The target is prefoldin subunit 6 from Basidiomycota, part of a chaperone complex that helps new proteins fold. The site considered here includes helical stretches around residues 33 to 48 and 76 to 84, along with nearby strands and loops. All structures and binding outcomes below were computed, not measured.

Target sequence: MDMASAQKKLATLSNDYQTLQAELQKQVEIRQRLDAQLSENDQVKKEFAKLKPENQVYKLIGPALVKQDQAEAKANVEKRIEFINNEVTRVEDKLKELSKKMEAKRNEIVELQTKAQAQLGPQAGGGQPGPAPTAVST

Starting binder, a 65-residue miniprotein: MKLIERINVWIAETPDGKYVLLLRVTYEDEDGEEKPEYFVFVFSDEEDVEEMIEIAKEAIRRRRR

Here is the predicted structure of the unmutated complex.
């Protein structure tokens, strides 16, 4: 592979890596927003846990205040929290996928850089191959 | 006649683009006892949250009549 071809391939790989990095950052921000949403809805849940039977809960429908059953109000908060937790799981799975793709792309870049360096001639050839990374069992 | 002593506000967003506004309105009745009431509002658009709070306060005031 000549130098112009290697540089073009490196530019493509670097652009792909930047695209993955931007998507990862986007998912991190979504994850942080979900945490805030979970905290906000948990505060509503805690406030509803303080309700006494004589306390009244109302819902606004257009210009009218309509009484809302306490059990229904509590159930709605629980369903919202469950929905948020499901979204957290989906985002965490996406983060794992993106991290794996970024690691693979990074390895491709390093491999190409190593090949490009070797084309300058081995100055330490045959002398000392570095030890293979030794895997620790587990 | 109910006199409003405090209004406490909690706002919670959900991932489907809805907002929940919880108001706790504490009144002092004619005997000087505090009476809390709770109001829950759900809206689904990206409307101005401050405007929604004012609409809710106005609706509560109209109910006192």
């Amino acid at each position: 592979m000549d130098m112009a071809s290697a540089q073009k391939k490196l530019a493509t790989l670097s652009n792909d890596y930047q695209t993955l990095q931007a998507e990862l950052q986007k998912q991190v921000e979504i994850r942080q927003r979900l945490d805030a949403q979970l905290s906000e809805n948990d505060q509503v849940k805690k406030e509803f846990a303080k309700l006494k039977p004589e306390n009244q809960v109302y819902k606004l429908i257009g210009p009218a205040l309509v009484k809302q059953d306490q059990a229904e109000a509590k159930a709605n908060v629980e369903k919202r929290i469950e929905f948020i937790n499901n979204e957290v799981t989906r985002v965490e799975d996406k983060l794992k996928e993106l991290s794996k793709k970024m690691e693979a792309k990074r390895n491709e870049i390093v491999e190409l850089q190593t090949k490009a360096q070797a084309q300058l001639g081995p100055q330490a050839g045959g002398g000392q191959p570095g030890p293979a990374p030794t895997a620790v069992s587990t | 006649m109910k006199l409003i002593e405090r209004i406490n506000v909690w706002i919670a967003e959900t991932p489907d683009g809805k907002y929940v506004l919880l108001l706790r309105v504490t009144y002092e009745d004619e005997d000087g006892e505090e009476k809390p009431e709770y109001f829950v509002f759900v809206f689904s658009d990206e409307e101005d949250v401050e405007e929604m709070i004012e609409i809710a306060k106005e609706a509560i005031r109209r109910r006192r009549r």

The starting design could not be placed on the target with confidence. Each trial made several swaps at once in the current lead, the best design up to that point, so no outcome can be pinned on one swap alone.

The first trial combined Leu22→Val, Phe39→Leu, Val40→Phe and Ala59→Ser, which appeared to impair predicted binding. These reshaped hydrophobic side chains on the binder's second and third strands and added a hydroxyl to its helix. Neither version docked reliably, leaving no contacts to explain the difference.

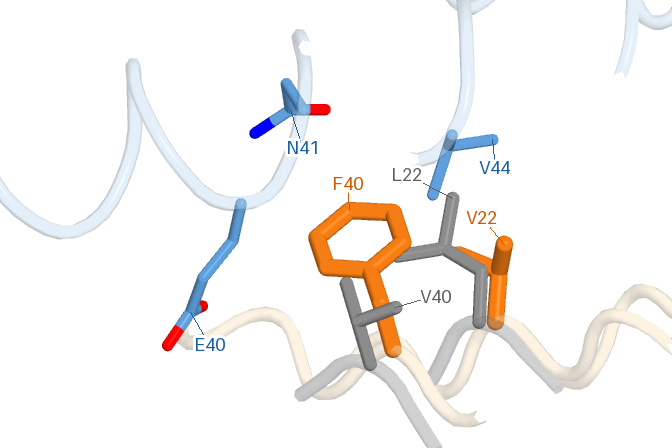
Val40→Phe and Leu22→Val near target Glu40, Asn41 and Val44, with the old binder overlaid on the new pose, old side chains gray, new ones orange and target residues blue. Each close-up shows one of several predicted models, with close polar atoms joined by dashes; the text follows the consensus of the predictions, so the two can differ.

The predicted effect of Ala12→Lys, Glu13→Phe, Asp16→Tyr and Arg24→Asp was detrimental. Charges changed on the first two strands and the loop between them, but the binder still had no settled position.

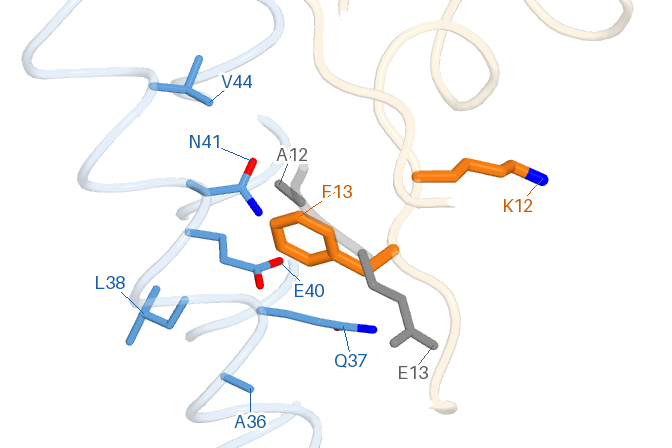
Glu13→Phe and Ala12→Lys near target Gln37, Glu40 and Asn41.

Introduced into the current lead, Trp10→Ser and Glu13→Thr produced a loss in modeled binding. Both put small hydroxyl side chains on the first strand, and the placement stayed uncertain.

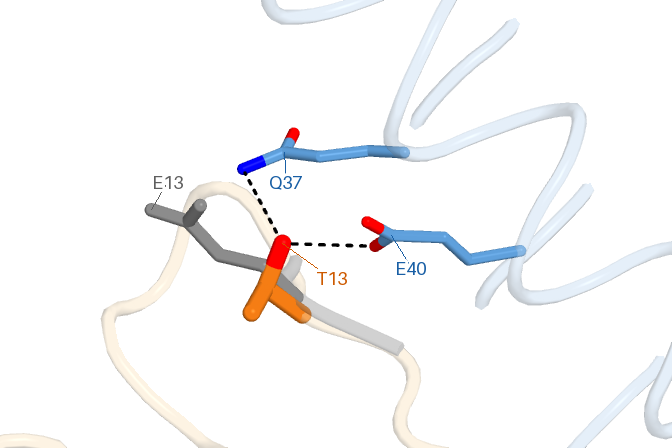
Glu13→Thr beside target Gln37 and Glu40.

The interaction made by the Glu13→Ala, Tyr38→Glu variant lost predicted strength. It removed an acid from the first strand and put one in place of a ring on the third, again without a dependable pose.

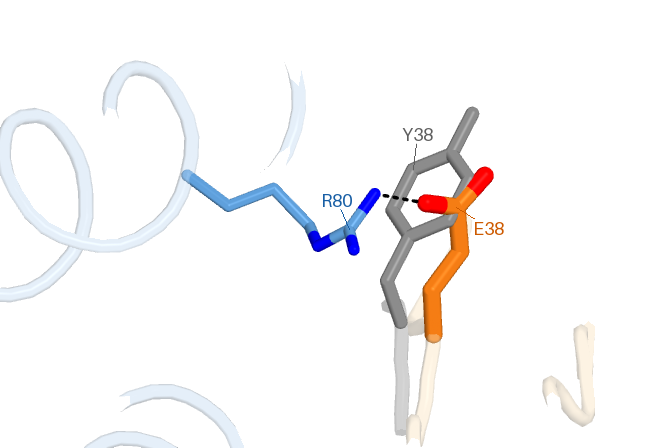
Tyr38→Glu and target Arg80, with the old binder overlaid on the new pose.

With Leu22→Val and Tyr38→Leu in place, computed binding fell. Both strand positions became smaller, and the model was too uncertain to show why that hurt.

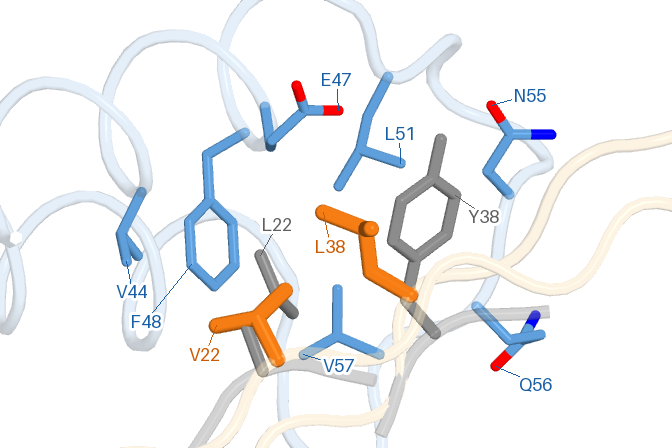
Tyr38→Leu and Leu22→Val near target Val44, Glu47, Phe48 and Val57.

Ala12→Met, Glu13→Arg, Tyr38→Lys and Phe41→Lys were predicted to make the binder less potent. Adding positive charge to the sheet, partly at the expense of aromatic rings, yielded no clear docking either. The starting design remained the current lead.

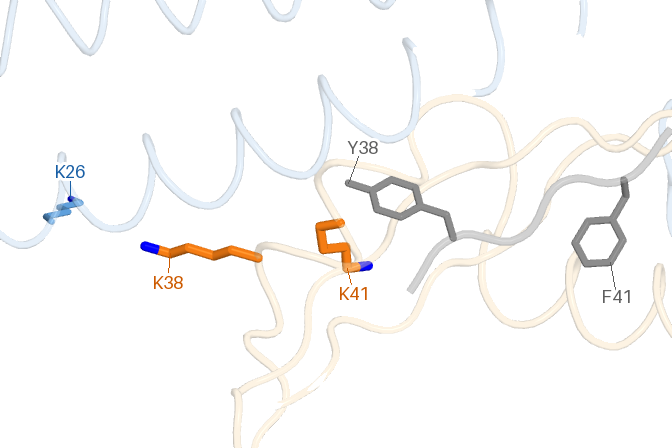
Tyr38→Lys and Phe41→Lys with target Lys26, the old binder overlaid on the new pose.

Next came Thr14→Gln, Val20→Phe, Arg61→Glu and Arg63→Gln, which greatly enhanced predicted binding and gave a well-defined pose. Phe20, on the second strand, packed against target Val44 and Arg80, while Gln14, on the first, also lay against Arg80. A phenyl ring reaches farther than valine and can cover both a hydrophobic residue and the carbon stem of an arginine, which may have helped anchor the sheet.

On the binder's helix, Gln63 touched and hydrogen-bonded to target Tyr58, whereas Glu61 made no lasting contact. This variant became the current lead.

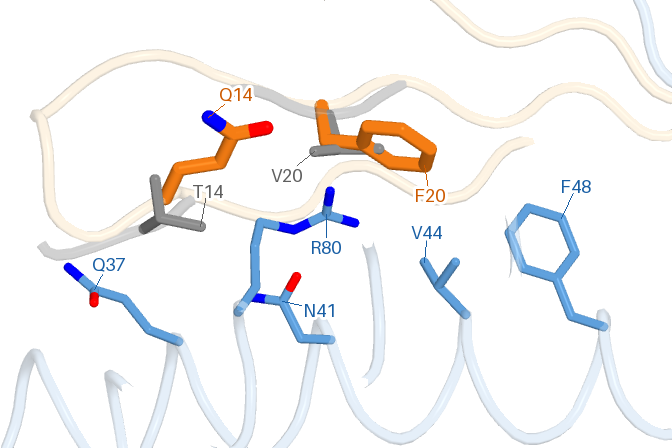
Val20→Phe and Thr14→Gln near target Asn41, Val44 and Arg80.

The modeled effect of Glu13→Asp and Glu37→His was severely detrimental, and the pose was lost. Binder Glu13 had rested on target Gln37, with backbone hydrogen bonds to target Glu40 and Asn41. Aspartate keeps the charge but is shorter and less suited to a strand, so it may have disturbed that fit. Binder Glu37 had only grazed target Gln56 and Tyr58, though its swap could also have contributed.

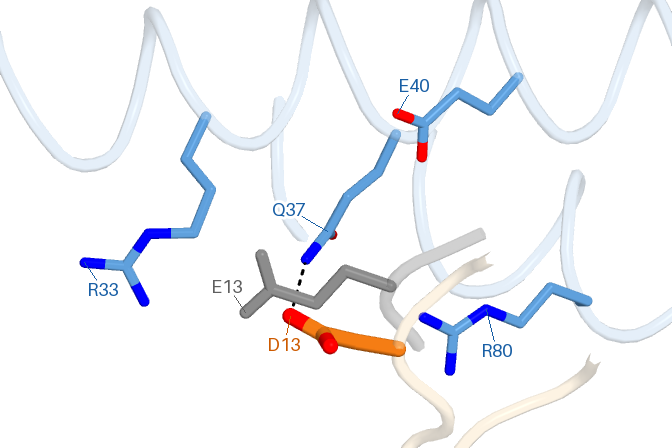
Glu13→Asp among target Arg33, Gln37, Glu40 and Arg80.

Trp10→Phe, Pro36→Leu, Phe39→Met and Gln63→Phe produced a large loss in predicted binding, with no reliable placement. Trp10 had lain against target Glu47, Pro36 had brushed target Asn55, Phe39 had covered target Tyr58 and Leu65, and Gln63 had hydrogen-bonded to that tyrosine. Shrinking one ring, removing another and giving up a polar partner may together have cost too much.

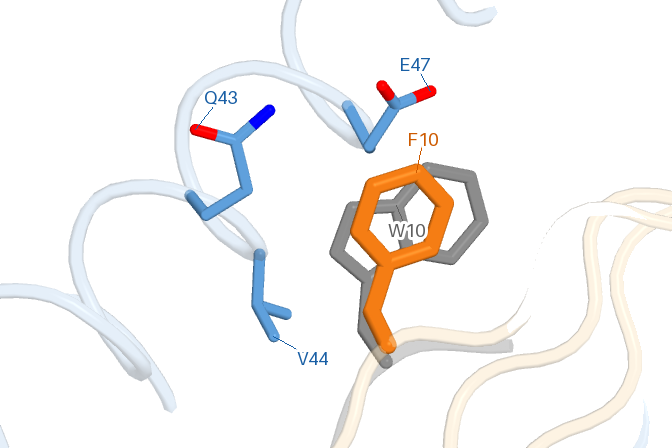
Trp10→Phe beside target Gln43, Val44 and Glu47.

The Ala12→His, Ala59→Met variant lost much of the current lead's predicted strength, and its docking became uncertain. Binder Ala12 had sat against target Glu40 and Asn41, and binder Ala59 against target Leu65. Both swaps added bulk at points of contact, so crowding at either was plausible.

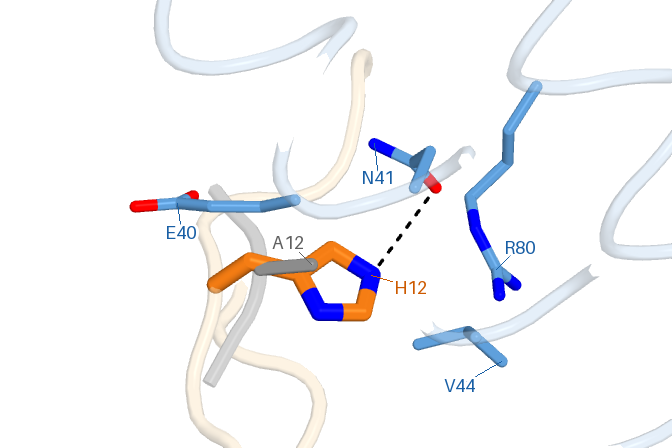
Ala12→His near target Glu40, Asn41, Val44 and Arg80.

With Val42→Asp and Ala59→Phe in place, computed binding rose sharply. Val42, on the third strand, had made no steady contact, but Asp42 formed a salt bridge with target Arg80. On the helix, Phe59 kept alanine's contact with target Leu65 and also reached Tyr58, a good partner for an aromatic ring. Position 59 evidently had room for a large side chain, which pointed some suspicion back at His12 in the previous trial.

Elsewhere, binder Gln14 gained a hydrogen bond to target Asn41 and binder Phe41 settled against target Leu65, while Gln63 lost its hydrogen bond to target Tyr58. Both swaps were carried into the new lead.

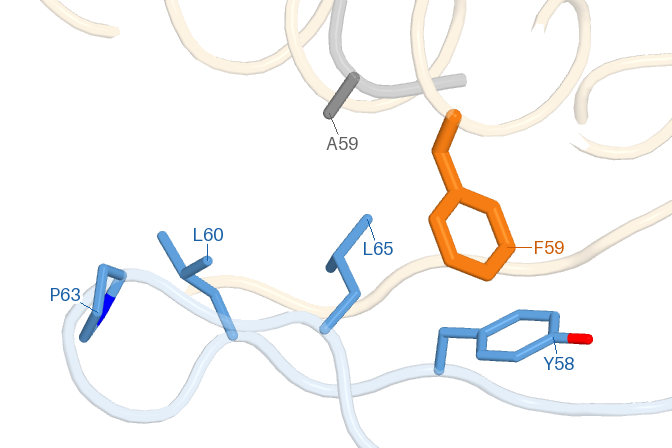
Ala59→Phe near target Tyr58, Leu60, Pro63 and Leu65.

Pro36→Glu and Phe39→Tyr were predicted to leave the binder about equally potent. Where proline had skimmed target Asn55, Glu36 made a backbone hydrogen bond to it. Tyr39 covered target Tyr58 and Leu65 just as phenylalanine had, suggesting that the ring mattered more than the hydroxyl. The current lead was kept.

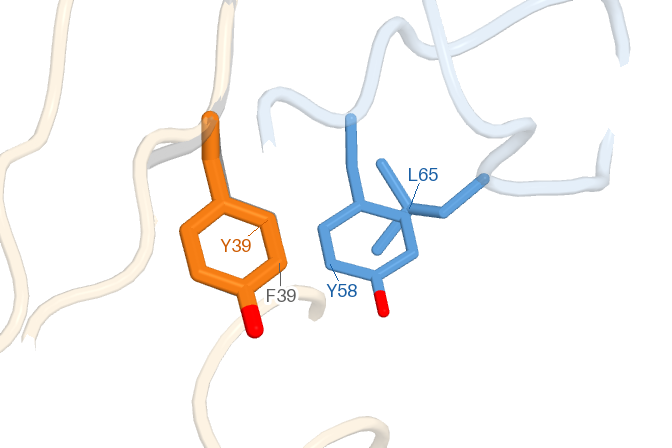
Phe39→Tyr beside target Tyr58 and Leu65.

Ala12→Phe and Glu37→Leu appeared to impair modeled binding. Phe12 touched target Glu40 and Val44 but no longer Asn41, and Leu37 packed more fully on target Gln56 and Tyr58. Binder Arg24 and Tyr38 also gained contacts with target Glu47.

However, binder Glu13 lost the salt bridge it made in the current lead with target Arg33, its packing on target Gln37 and its backbone bond to target Glu40, gaining a backbone bond to that glutamine instead. The large ring next door may have shifted the first strand.

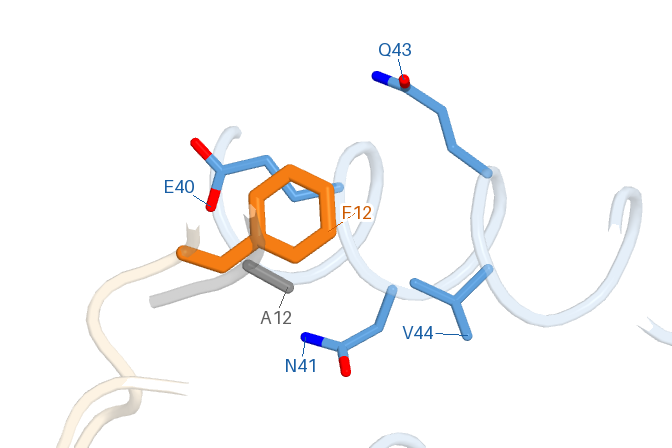
Ala12→Phe near target Glu40, Asn41, Gln43 and Val44.

The effect of Ala12→His and Pro15→Ser on predicted binding was unfavorable. His12 stayed against target Glu40 and hydrogen-bonded to Asn41. In the binder's loop, Pro15 had nestled against target Gln37, Phe83 and Ile84, whereas the small, polar serine only grazed the first two. Despite extra packing around target Val44 and Glu47, binder Glu13 lost the same contacts as in the previous trial, again consistent with crowding at position 12.

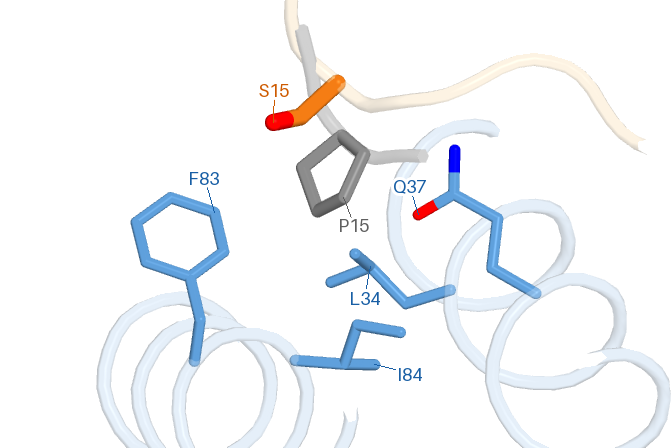
Pro15→Ser near target Leu34, Gln37, Phe83 and Ile84.

Introduced into the current lead, Ala12→Arg, Glu13→Leu, Leu22→Val and Phe39→Leu produced a steep loss in computed binding and left no convincing pose. Besides enlarging position 12, they removed the side chain that had bonded to target Arg33 and Gln37. They also shortened Leu22, which had packed on target Glu47 and Phe48, and took a ring away from target Tyr58 and Leu65. Any of these could have contributed.

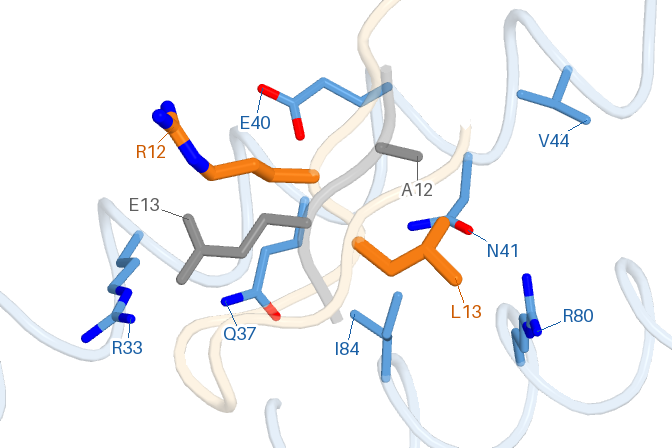
Ala12→Arg and Glu13→Leu near target Arg33, Gln37, Glu40 and Asn41, with the variant overlaid on the earlier pose.

The variant with Ala12→Tyr, Gln14→Thr, Leu22→Ile and Phe59→Ile lost a great deal of predicted strength and could not be placed reliably. Threonine probably could not match glutamine's reach toward target Asn41 and Arg80. The isoleucines changed the shapes presented to target Phe48 and Tyr58, while tyrosine again put bulk against target Glu40 and Asn41.

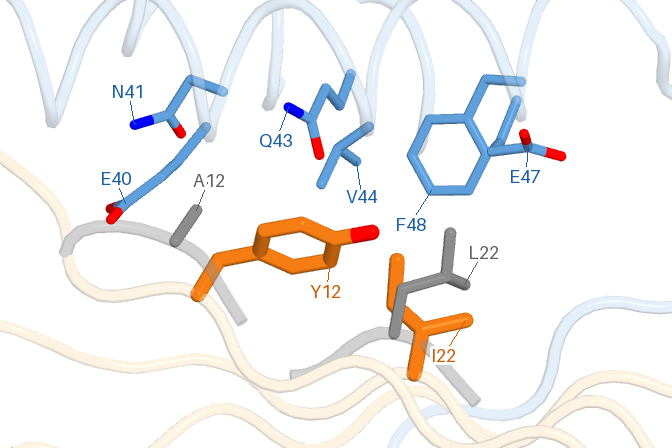
Ala12→Tyr and Leu22→Ile near target Glu40, Asn41, Val44 and Phe48, with the variant overlaid on the earlier pose.

With Ile11→Leu and Pro36→Ile in place, modeled binding rose. Before and after, binder position 11 only brushed target Glu40 and position 36 only brushed target Asn55, so their own contacts did not explain the gain. New packing appeared elsewhere, with binder Trp10 on target Gln43, Leu22 on target Val44 and Arg24 on target Glu47. The sheet may have seated itself a little differently. This variant became the current lead.

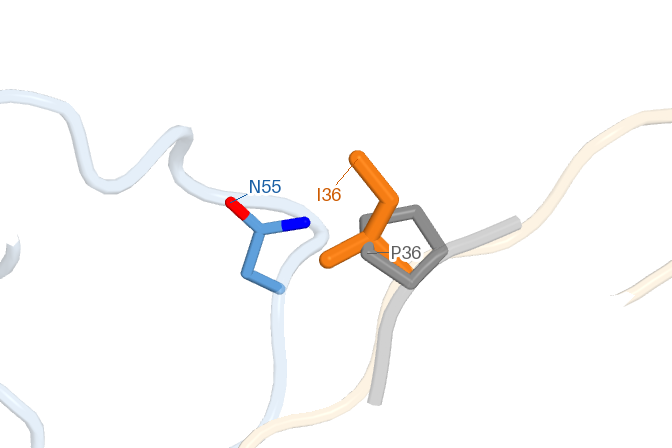
Pro36→Ile beside target Asn55.

Phe20→Gln, Arg24→Phe, Val40→Glu and Ile55→Lys were predicted to make the binder far less potent, and the pose dissolved. Phe20 had packed on target Val44, Val77 and Arg80, and Arg24 had formed a salt bridge with target Glu47. Val40 had touched target Val57 and Lys59 while pairing its backbone with Tyr58 and Leu60, and Ile55 had covered target Leu60 and Leu65. Polar or charged groups at these largely hydrophobic contacts were probably costly, and phenylalanine could not supply the salt bridge.

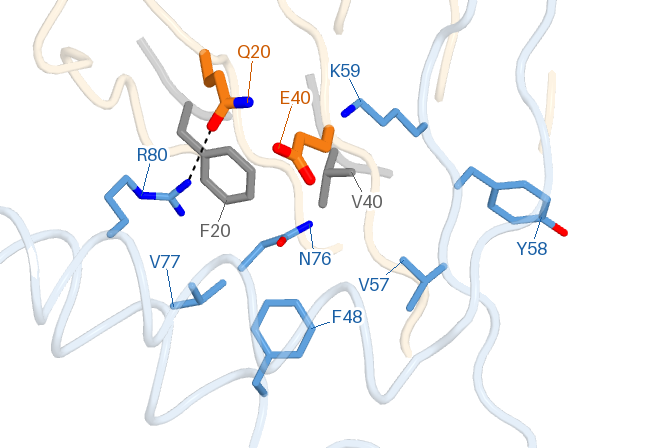
Val40→Glu and Phe20→Gln near target Val57, Lys59, Val77 and Arg80.

The best design overall carried Ile11→Leu, Thr14→Gln, Val20→Phe, Pro36→Ile, Val42→Asp, Ala59→Phe, Arg61→Glu and Arg63→Gln. It had a confidently modeled interface and was predicted to bind far better than the start.

Final sequence: MKLIERINVWLAEQPDGKYFLLLRVTYEDEDGEEKIEYFVFDFSDEEDVEEMIEIAKEFIERQRR

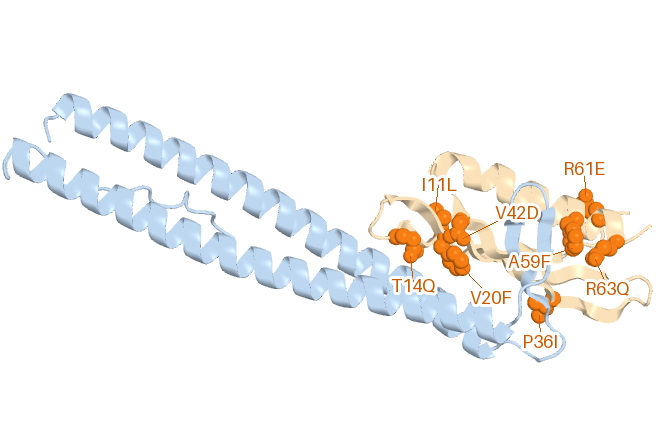
The final complex, with the target pale blue, the binder pale orange and side chains that differ from the start as orange spheres.

For this target, the predictions favor a binder that pairs a strand with the target's own while covering the neighboring helices. Binder Tyr38 and Val40 supplied that pairing, through backbone hydrogen bonds to target Gln56, Tyr58 and Leu60. Beside it, the patch formed by target Tyr58, Leu60 and Leu65 suited aromatic rings at binder positions 39, 41 and 59 and an aliphatic side chain at 55.

Against the helices, the models favor binder Phe20 and Leu22 over target Val44, Phe48 and Val77, Pro15 against target Leu34, Phe83 and Ile84, and Trp10 along target Gln43 and Glu47. Polar partners complete the fit: binder Asp42 for target Arg80, Arg24 for target Glu47, and Gln14 for target Asn41 and Arg80.

Although no swap was tested alone, the predictions argue for keeping alanine at binder position 12 and glutamate at 13, close against target Gln37, Glu40 and Asn41. They disfavor enlarging position 12, trimming the side chains that cover the hydrophobic patches, and putting charges in their place.